# Mutating an antibody Fv against a Gfo/Idh/MocA-like oxidoreductase domain

The surface covered by the binder consisted of β-strands and their flanking loops and helices, and mixed aromatic and aliphatic side chains with acidic ones. It belonged to a Gfo/Idh/MocA-like oxidoreductase N-terminal domain-containing protein from Alphaproteobacteria. All structures were computer models, and effects on binding were predicted from their interfaces rather than measured.

Target sequence: MNSKTIWVGVIGAGGNTRARHIPGLQVLPGVEIVAVANRTPRSGKRVADEFAIPHLADDWRAIIDDDGIDAVCIGTPGRICTPR

Starting Fv: VH: EVQLVESGGGLVQPDGSLRLSCAVSGYTSGGFSLWNWIRQTPGKGLEWVASVSKGGRANYNPSVKGRITISRDGSKNTFYLQMNSLRAEDTAVYYCAKDVVLDYPLVIDVWGQGTLVTVSS VL: DIQLTQSPSSLSASVGDRVTITCRASKSIGSSFLNSLNWYQQKPGRAPKLLIYAASKLKSGVPSRFSGSGSGTDFTLTISSLQPEDFATYYCQQYSLSSSTFGQGTKVEIK

In silico complex, binder last:
Amino acid sequence: MNSKTIWVGVIGAGGNTRARHIPGLQVLPGVEIVAVANRTPRSGKRVADEFAIPHLADDWRAIIDDDGIDAVCIGTPGRICTPR
Amino acid sequence: EVQLVESGGGLVQPDGSLRLSCAVSGYTSGGFSLWNWIRQTPGKGLEWVASVSKGGRANYNPSVKGRITISRDGSKNTFYLQMNSLRAEDTAVYYCAKDVVLDYPLVIDVWGQGTLVTVSS
Amino acid sequence: DIQLTQSPSSLSASVGDRVTITCRASKSIGSSFLNSLNWYQQKPGRAPKLLIYAASKLKSGVPSRFSGSGSGTDFTLTISSLQPEDFATYYCQQYSLSSSTFGQGTKVEIK
Repeated sequence: MNSKTIWVGVIGAGGNTRARHIPGLQVLPGVEIVAVANRTPRSGKRVADEFAIPHLADDWRAIIDDDGIDAVCIGTPGRICTPR
Repeated sequence: EVQLVESGGGLVQPDGSLRLSCAVSGYTSGGFSLWNWIRQTPGKGLEWVASVSKGGRANYNPSVKGRITISRDGSKNTFYLQMNSLRAEDTAVYYCAKDVVLDYPLVIDVWGQGTLVTVSS
Repeated sequence: DIQLTQSPSSLSASVGDRVTITCRASKSIGSSFLNSLNWYQQKPGRAPKLLIYAASKLKSGVPSRFSGSGSGTDFTLTISSLQPEDFATYYCQQYSLSSSTFGQGTKVEIK
């Protein structure tokens, strides 16, 4: 049974993702960002620290494979968020 | 700095109900956290019971599903464990506990002192 | 869904001994999932205290005689030179976003 709150993982959190998409998601009721994976660990850690995201993955597959994550947002050019 | 204090333990009859509370102090809201209930018996050690997120997403140990509900009241910095249809095997010390981010990932590092729940036989 | 089995269930050792406790998981931990294997120390009448997180990372303020190792399904907590204050029960824990499991514990007695 799913709770009403969805857990979101973010892959590829670059400039626009940091400036607009993550803040936009974090103000939505019923949405929590729980993990981020960037191309480099350093850039991922910077995003996790900035937005208080509890999990930093060094491999985007960890986000895809986690049964607790309900949706994945990919922050490449052209934002894509897809339900699990 | 973050402190957790459990309350609401005590003696209860079989099939009875009990609500445990965990008061949270020293917490500054700032990101994702999970609040947990973990119980301990002399014979079985530590057993995770449930967790709840700031947004109210709850997760349960299958062994207690359907009888136990975790919830959080953010306005009161308190989270709860509602226990129904209690059985002798629910007798335990109940801890509330909170995760922290040390160096990713989350890990439980803040614990209360525990409250004893005794289900009479 | 993950079961953790610790070995041994109890042990006695002398001050200065090297102590090794193992934790075996029924499924792989930490390879491709957002979960971790942690170690806790618990003394009678007290809440557990975190020693090691993410298999091998030492919690700040924990003595360096404690170390953790392992990956996949096999994990080890080592106390390199047992001290009198290390009398306690030790638990391994798997922790993820949606669930957690503890090992059954290992009681360490100083003799």

Numbering runs sequentially along each chain. Binder residues carry the label VH or VL, and unlabelled three-letter residues belong to the target.

In the starting model, VH Phe32, VH Ser53 and VL Leu97 gathered around Trp7. VH Arg57 paired with Asp70, while CDR-H3 lay along Pro54 and His55. Each round was built on, and compared with, the current lead, initially this Fv.

## 1. VH position 30

Mutating VH glycine 30 to tryptophan left predicted affinity about the same. The CDR-H1 glycine had no stable contact, whereas the indole rested against Ala52. Covering this small side chain apparently added little, and the mutation was not kept.

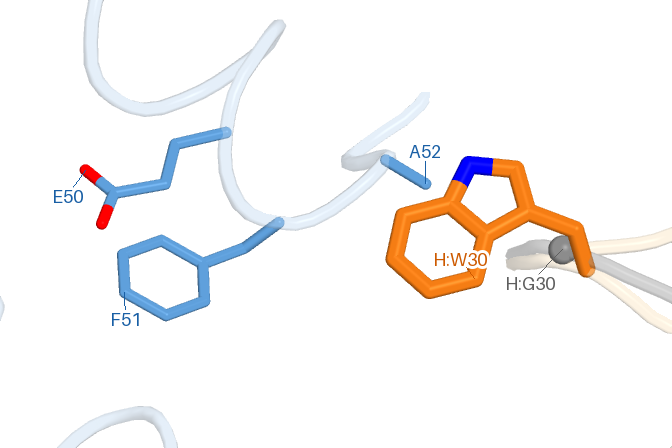
VH glycine 30 to tryptophan near Glu50, Phe51 and Ala52, with the old side chain gray, the new one orange and target residues blue. Only one of the repeated predictions is pictured each time, with dashes for its possible hydrogen bonds; the text counts only contacts that most of the models share.

## 2. VH position 31

VH glycine 31 to isoleucine was also neutral for predicted binding. Both residues only grazed Ala52, so the larger side chain found little to bury. Although VL Leu97 gained contact with Ile69, the lead was unchanged.

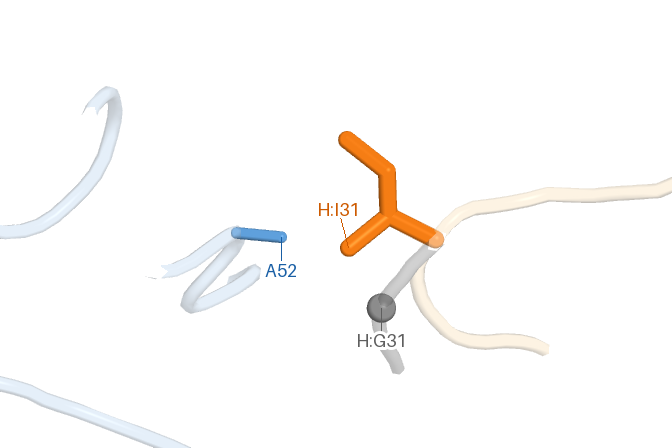
VH glycine 31 to isoleucine beside Ala52.

## 3. VL position 33

VL phenylalanine 33 to glutamine gave a better predicted binder, which became the current lead. Either side chain in this CDR-L1 position merely brushed Ala62, and packing was lost between VH Val101 and Pro54 and between VH Tyr104 and His55. The contacts did not explain the gain, though a polar amide may suit a largely unburied position better than a phenyl ring.

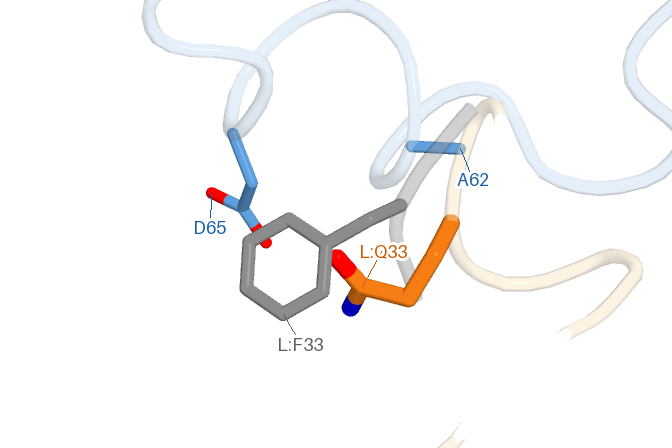
VL phenylalanine 33 to glutamine near Ala62 and Asp65.

## 4. VH position 33

With VH serine 33 mutated to valine, predicted affinity hardly moved. Neither residue engaged the target. The two contacts lost in the previous round returned without evident benefit, and serine stayed.

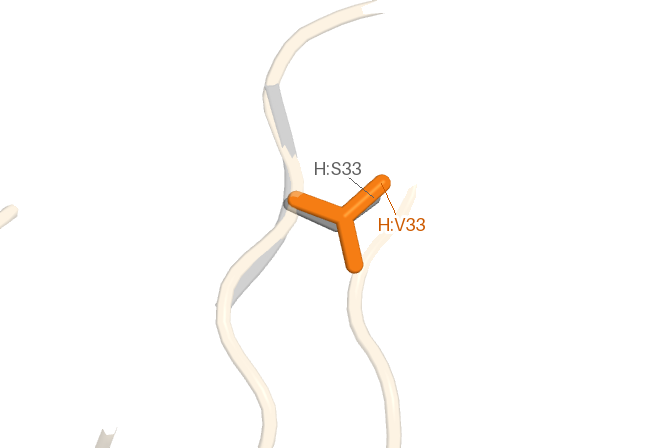
VH serine 33 to valine, with no target residue close enough to draw.

## 5. VH position 104

VH tyrosine 104 to glycine was predicted to bind worse and was discarded. The CDR-H3 tyrosine had packed against Lys45, Ala48, Pro54 and Leu56, hydrogen bonding to Asp49 and to the backbone of Ala48 and Asp49. Glycine retained only a glancing contact with Pro54. Packing gained elsewhere evidently could not replace a ring and hydroxyl that served both the nonpolar and polar parts of this site.

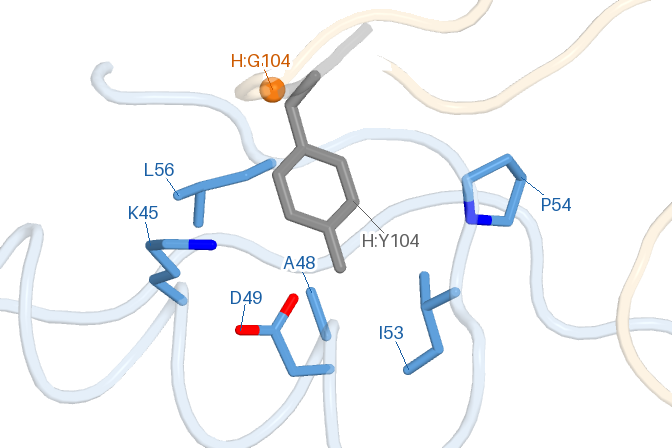
VH tyrosine 104 to glycine among Lys45, Ala48, Asp49, Pro54 and Leu56.

## 6. VH position 105

Predicted affinity increased when VH proline 105 was mutated to serine, and this variant became the lead. Proline had packed against His55, whereas serine formed a backbone-to-backbone hydrogen bond with Pro54. Next door, VH Tyr104 gained a similar bond with Leu56, while giving up its Pro54 packing and its bond to the Asp49 backbone. Proline lacks an amide hydrogen, so replacing it probably let CDR-H3 pair with the target's main chain.

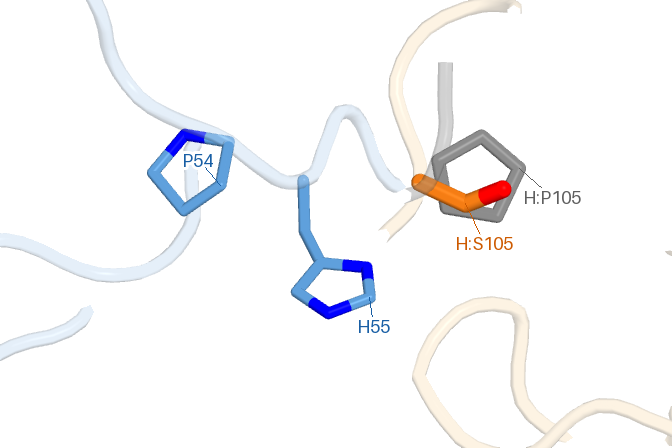
VH proline 105 to serine beside Pro54 and His55.

## 7. VH position 57

VH arginine 57 to serine produced a predicted loss and was not retained. The CDR-H2 arginine had lain against Thr5 and Trp7, hydrogen bonded to the Gly68 backbone and formed a salt bridge with Asp70. Serine still touched Trp7 and bonded to the Thr5 backbone, but probably lacked the reach and charge to engage the acidic loop.

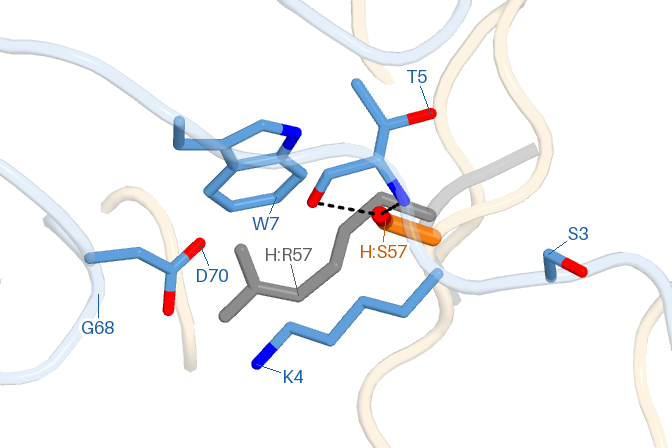
VH arginine 57 to serine near Thr5, Trp7, Gly68 and Asp70.

## 8. VH position 30

Mutation of VH glycine 30 to asparagine made no appreciable difference to predicted binding. Like glycine, asparagine held no lasting contact, suggesting that its amide had no partner within reach. Glycine remained.

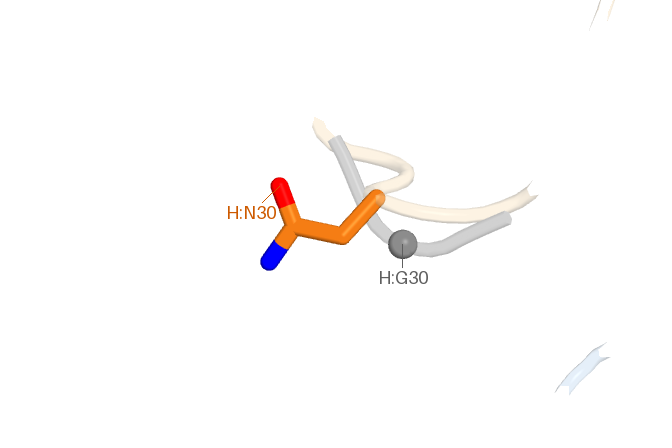
VH glycine 30 to asparagine, with no target residue near enough to show.

## 9. VH position 53

VH serine 53 to proline yielded a far poorer predicted binder and was rejected. Proline preserved the packing on Trp7 but could not reproduce serine's hydrogen bond to Glu32. The backbone bonds from VH Gly55 to Thr5 and Glu32 also vanished, and VH Phe32 left Glu32, while several VH residues gained contact with His55. The rigid ring probably disturbed CDR-H2 and its whole polar network.

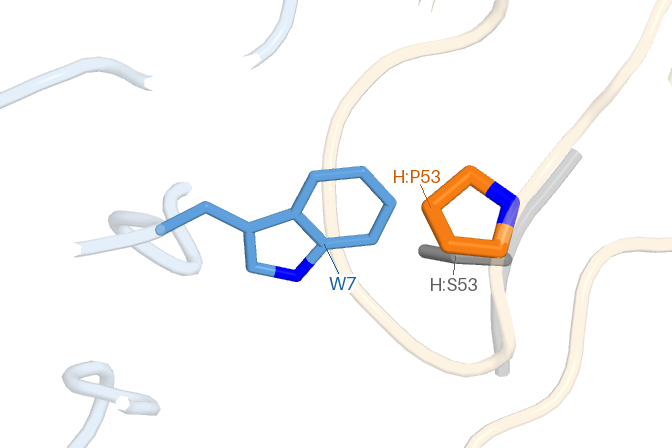
VH serine 53 to proline beside Trp7, with the old binder laid onto the new pose.

## 10. VL position 33

Returning VL glutamine 33 to phenylalanine decreased predicted affinity. Glutamine had lightly touched Ala62 and the stretch from His55 to Asp58. Phenylalanine packed against Ala57 and Asp58, while VL Leu97 lost His55. A nonpolar ring beside a carboxylate may be a poor match. Glutamine, now favored in both directions, was kept.

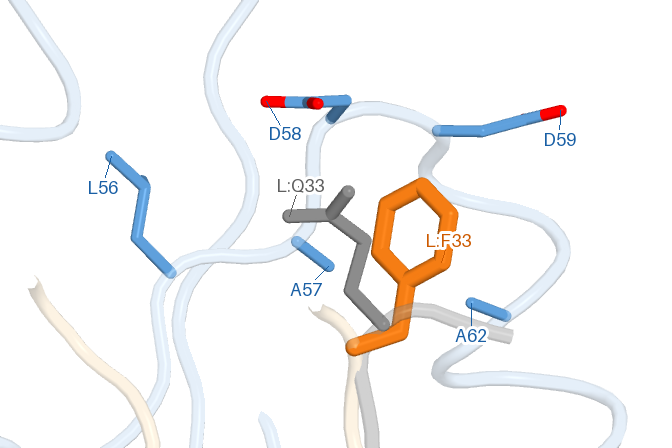
VL glutamine 33 to phenylalanine near Leu56, Ala57, Asp58 and Ala62.

## 11. VH positions 57 and 104, VL positions 34 and 97

This round combined VH arginine 57 to lysine, VH tyrosine 104 to glutamate, VL leucine 34 to proline and VL leucine 97 to glycine, and the result was a large predicted loss. The complex could not be modelled reliably, so the new contacts were unknown.

In the lead, which was retained, VL Leu34 covered Ala35, His55, Ile63 and Asp66, and VL Leu97 covered Trp7, Val34, His55 and Ile69. Altering both along with the two VH residues probably removed too much support, but no single mutation could be blamed.

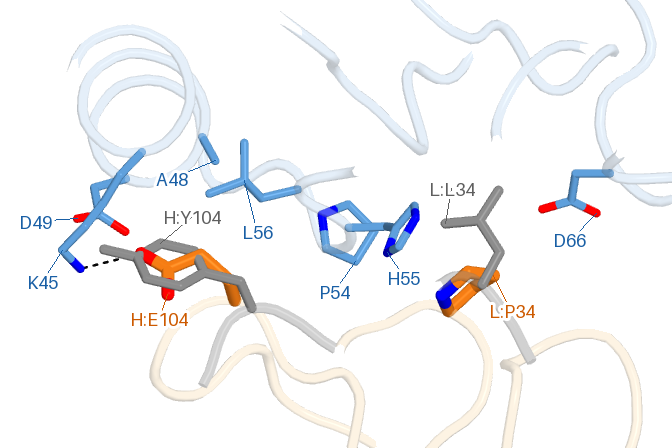
VH tyrosine 104 to glutamate and VL leucine 34 to proline, with Lys45, Asp49, His55, Leu56 and Asp66.

## 12. VH positions 32, 56 and 104, VL position 97

Together, VH phenylalanine 32 to valine, VH glycine 56 to leucine, VH tyrosine 104 to tryptophan and VL leucine 97 to phenylalanine were predicted to bind much worse. Again no trustworthy binding geometry emerged, and the lead stood.

VH Phe32 had spanned Trp7, Glu32, Val34 and Pro54, while VH Gly56 had only skimmed Thr5. Shrinking the phenylalanine and enlarging the other three residues may have spoiled the fit, although their effects were inseparable.

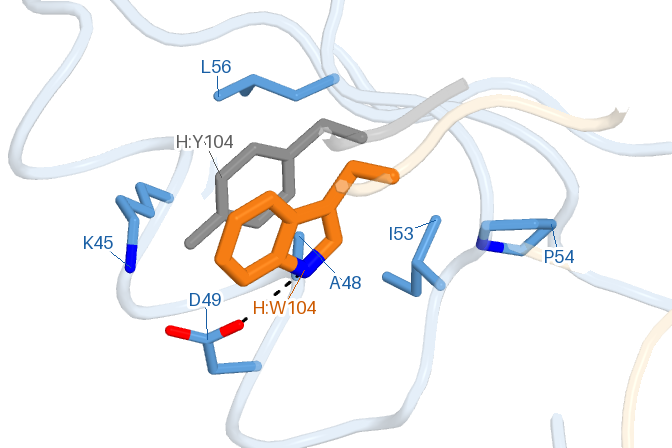
VH tyrosine 104 to tryptophan among Lys45, Ala48, Asp49, Pro54 and Leu56.

## 13. VH positions 34, 55, 105 and 108

Combining VH leucine 34 to valine, glycine 55 to lysine, serine 105 to arginine and isoleucine 108 to threonine brought a predicted gain, and all four entered the lead.

VH Lys55 kept the backbone bonds to Thr5 and Glu32, packed against Pro29 and Glu32, and added hydrogen bonds to the backbone of Gln26, Leu28 and Val31. Such clustered carbonyls suit an ammonium group. VH Val34 still touched Trp7, VH Arg105 preserved the main-chain bond with Pro54, and position 108 stayed out of contact. VH Leu106 also gained a backbone bond to His55. The lysine was a plausible contributor, but it was never tested alone.

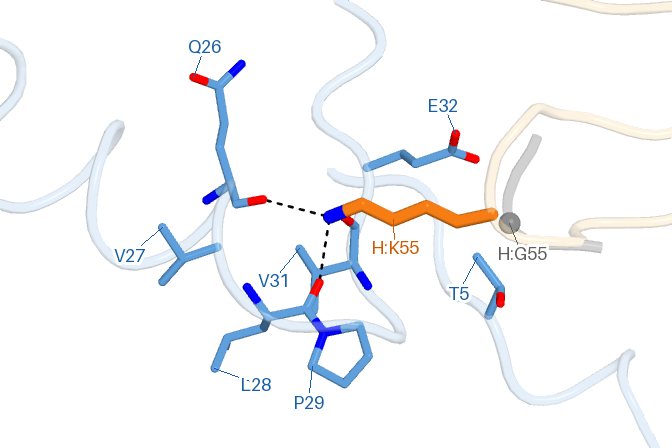
VH glycine 55 to lysine with Thr5, Gln26, Leu28, Pro29, Val31 and Glu32.

## 14. VH position 104

On its own, VH tyrosine 104 to glutamate gave a poorer predicted binder, so tyrosine stayed. Glutamate formed a salt bridge with Lys45 and kept the Leu56 contacts, but lost Ala48 and Asp49. The bond from VH Leu106 to His55 and the packing of VL Leu97 on Val34 also disappeared. The ion pair apparently could not make up for the ring, perhaps partly because it brought negative charge near Asp49.

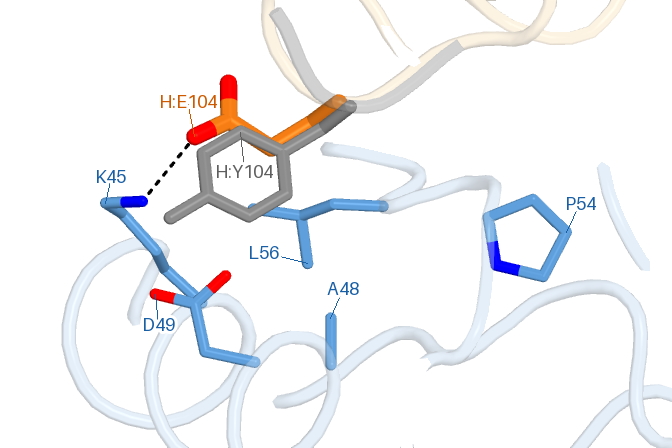
VH tyrosine 104 to glutamate near Lys45, Ala48, Asp49 and Leu56.

## 15. VH position 58

Predicted affinity was essentially unchanged by VH alanine 58 to threonine, which was not adopted. Alanine had made no persistent contact, whereas threonine packed against Ser3 and bonded to it through its backbone, as did VH Gly56. Bonds to the target's probably mobile N-terminus may be worth little.

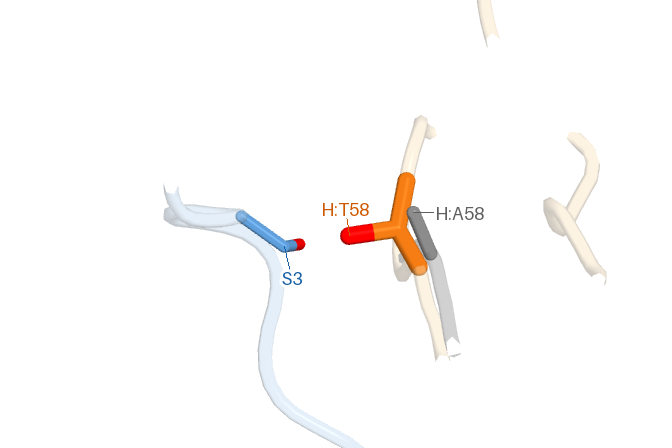
VH alanine 58 to threonine beside Ser3.

## 16. VH positions 32, 104, 105 and 106

With VH phenylalanine 32 to leucine, tyrosine 104 to lysine, arginine 105 to tyrosine and leucine 106 to threonine, predicted affinity fell sharply, and the set was dropped.

VH Leu32 held Val34 and Pro54 but lost Trp7 and Glu32. VH Lys104 formed a salt bridge with Asp58 but left the helix bearing Lys45, Ala48 and Asp49. VH Tyr105 lacked the bond with Pro54, and VH Thr106 engaged His55 but no longer Pro54. Aromatic packing and main-chain pairing eroded together, so the loss could not be assigned to one mutation.

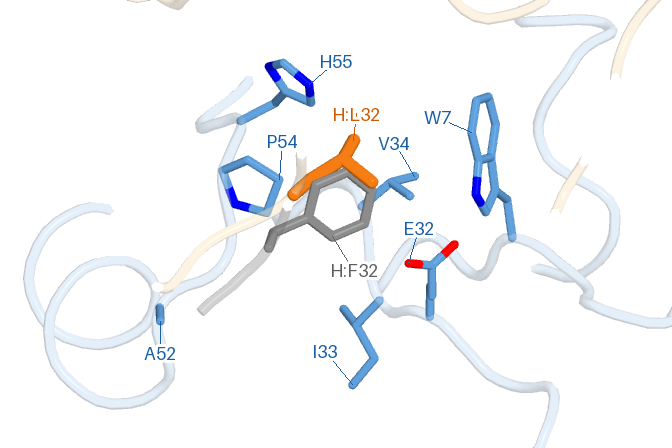
VH phenylalanine 32 to leucine among Trp7, Glu32, Val34 and Pro54.

## 17. VH position 33

VH serine 33 to valine, repeated on the newer lead, again showed neither a predicted gain nor a loss. The position remained clear of the target, though neighboring VH Phe32 picked up Ile33. Serine was retained.

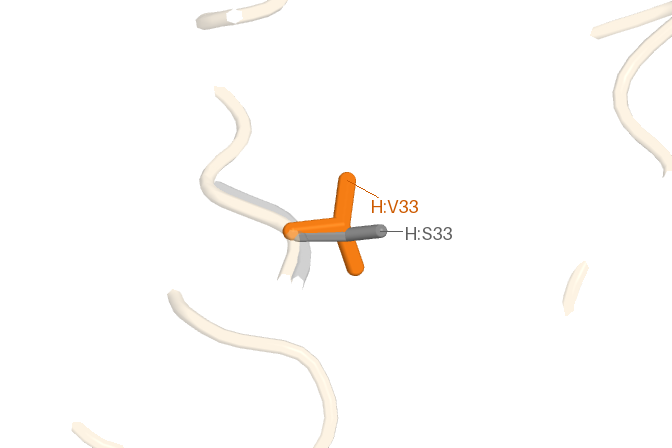
VH serine 33 to valine, with no target residue in drawing range.

## 18. VH position 31

VH glycine 31 to serine was predicted to bind about as well as the lead and was not kept. The faint contact with Ala52 disappeared, consistent with this position contributing little.

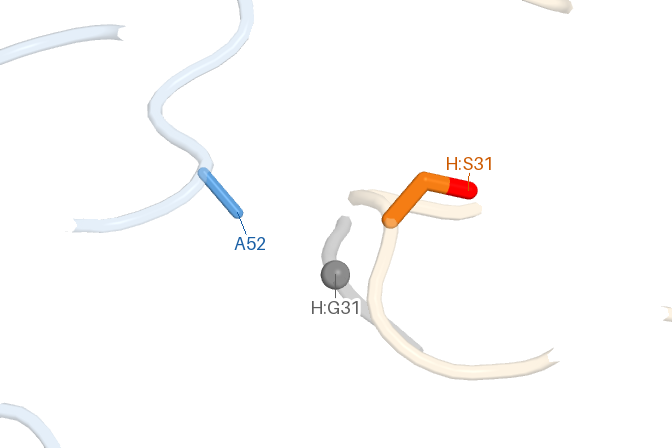
VH glycine 31 to serine near Ala52.

## The resulting design and the target's preferences

The best design was the lead from round 13, a far better predicted binder than the starting Fv, with a confidently modelled interface. It carried VL Gln33, whose backbone bonded to His55 in the final model, and VH Val34, Lys55, Arg105 and Thr108.

Final Fv: VH: EVQLVESGGGLVQPDGSLRLSCAVSGYTSGGFSVWNWIRQTPGKGLEWVASVSKKGRANYNPSVKGRITISRDGSKNTFYLQMNSLRAEDTAVYYCAKDVVLDYRLVTDVWGQGTLVTVSS VL: DIQLTQSPSSLSASVGDRVTITCRASKSIGSSQLNSLNWYQQKPGRAPKLLIYAASKLKSGVPSRFSGSGSGTDFTLTISSLQPEDFATYYCQQYSLSSSTFGQGTKVEIK

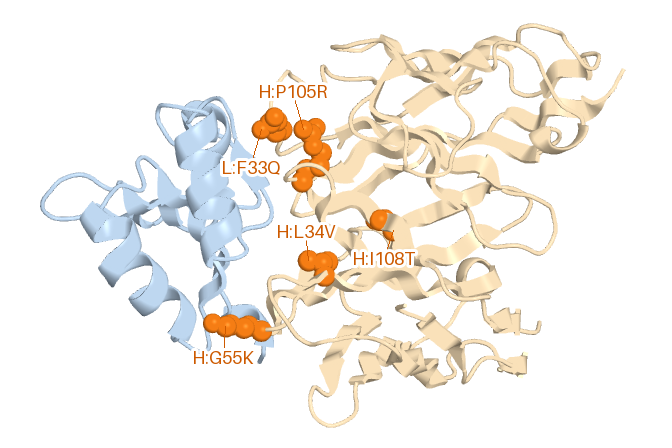
The final complex, with the target pale blue, the binder pale orange and side chains differing from the start as orange spheres.

The predictions favored hydrophobic cover over Trp7, Val34, Pro54 and His55, supplied by VH Phe32, VH Leu106, VL Leu34 and VL Leu97, although these were only mutated in combinations. Single mutations supported tyrosine at VH 104 against the Lys45 to Asp49 helix, a long basic side chain at VH 57 for Asp70, and serine at VH 53 for Glu32. They also favored glutamine over phenylalanine at VL 33, and a backbone at VH 105 free to bond with Pro54. Lysine at VH 55 appeared to suit the carbonyls around Leu28, with its individual contribution unresolved.

The predictions argued against proline at VH 53 or 105, glycine or glutamate at VH 104, and replacing several central contact residues at once. Mutations at VH 30, 31, 33 and 58 offered little, even when they added contacts.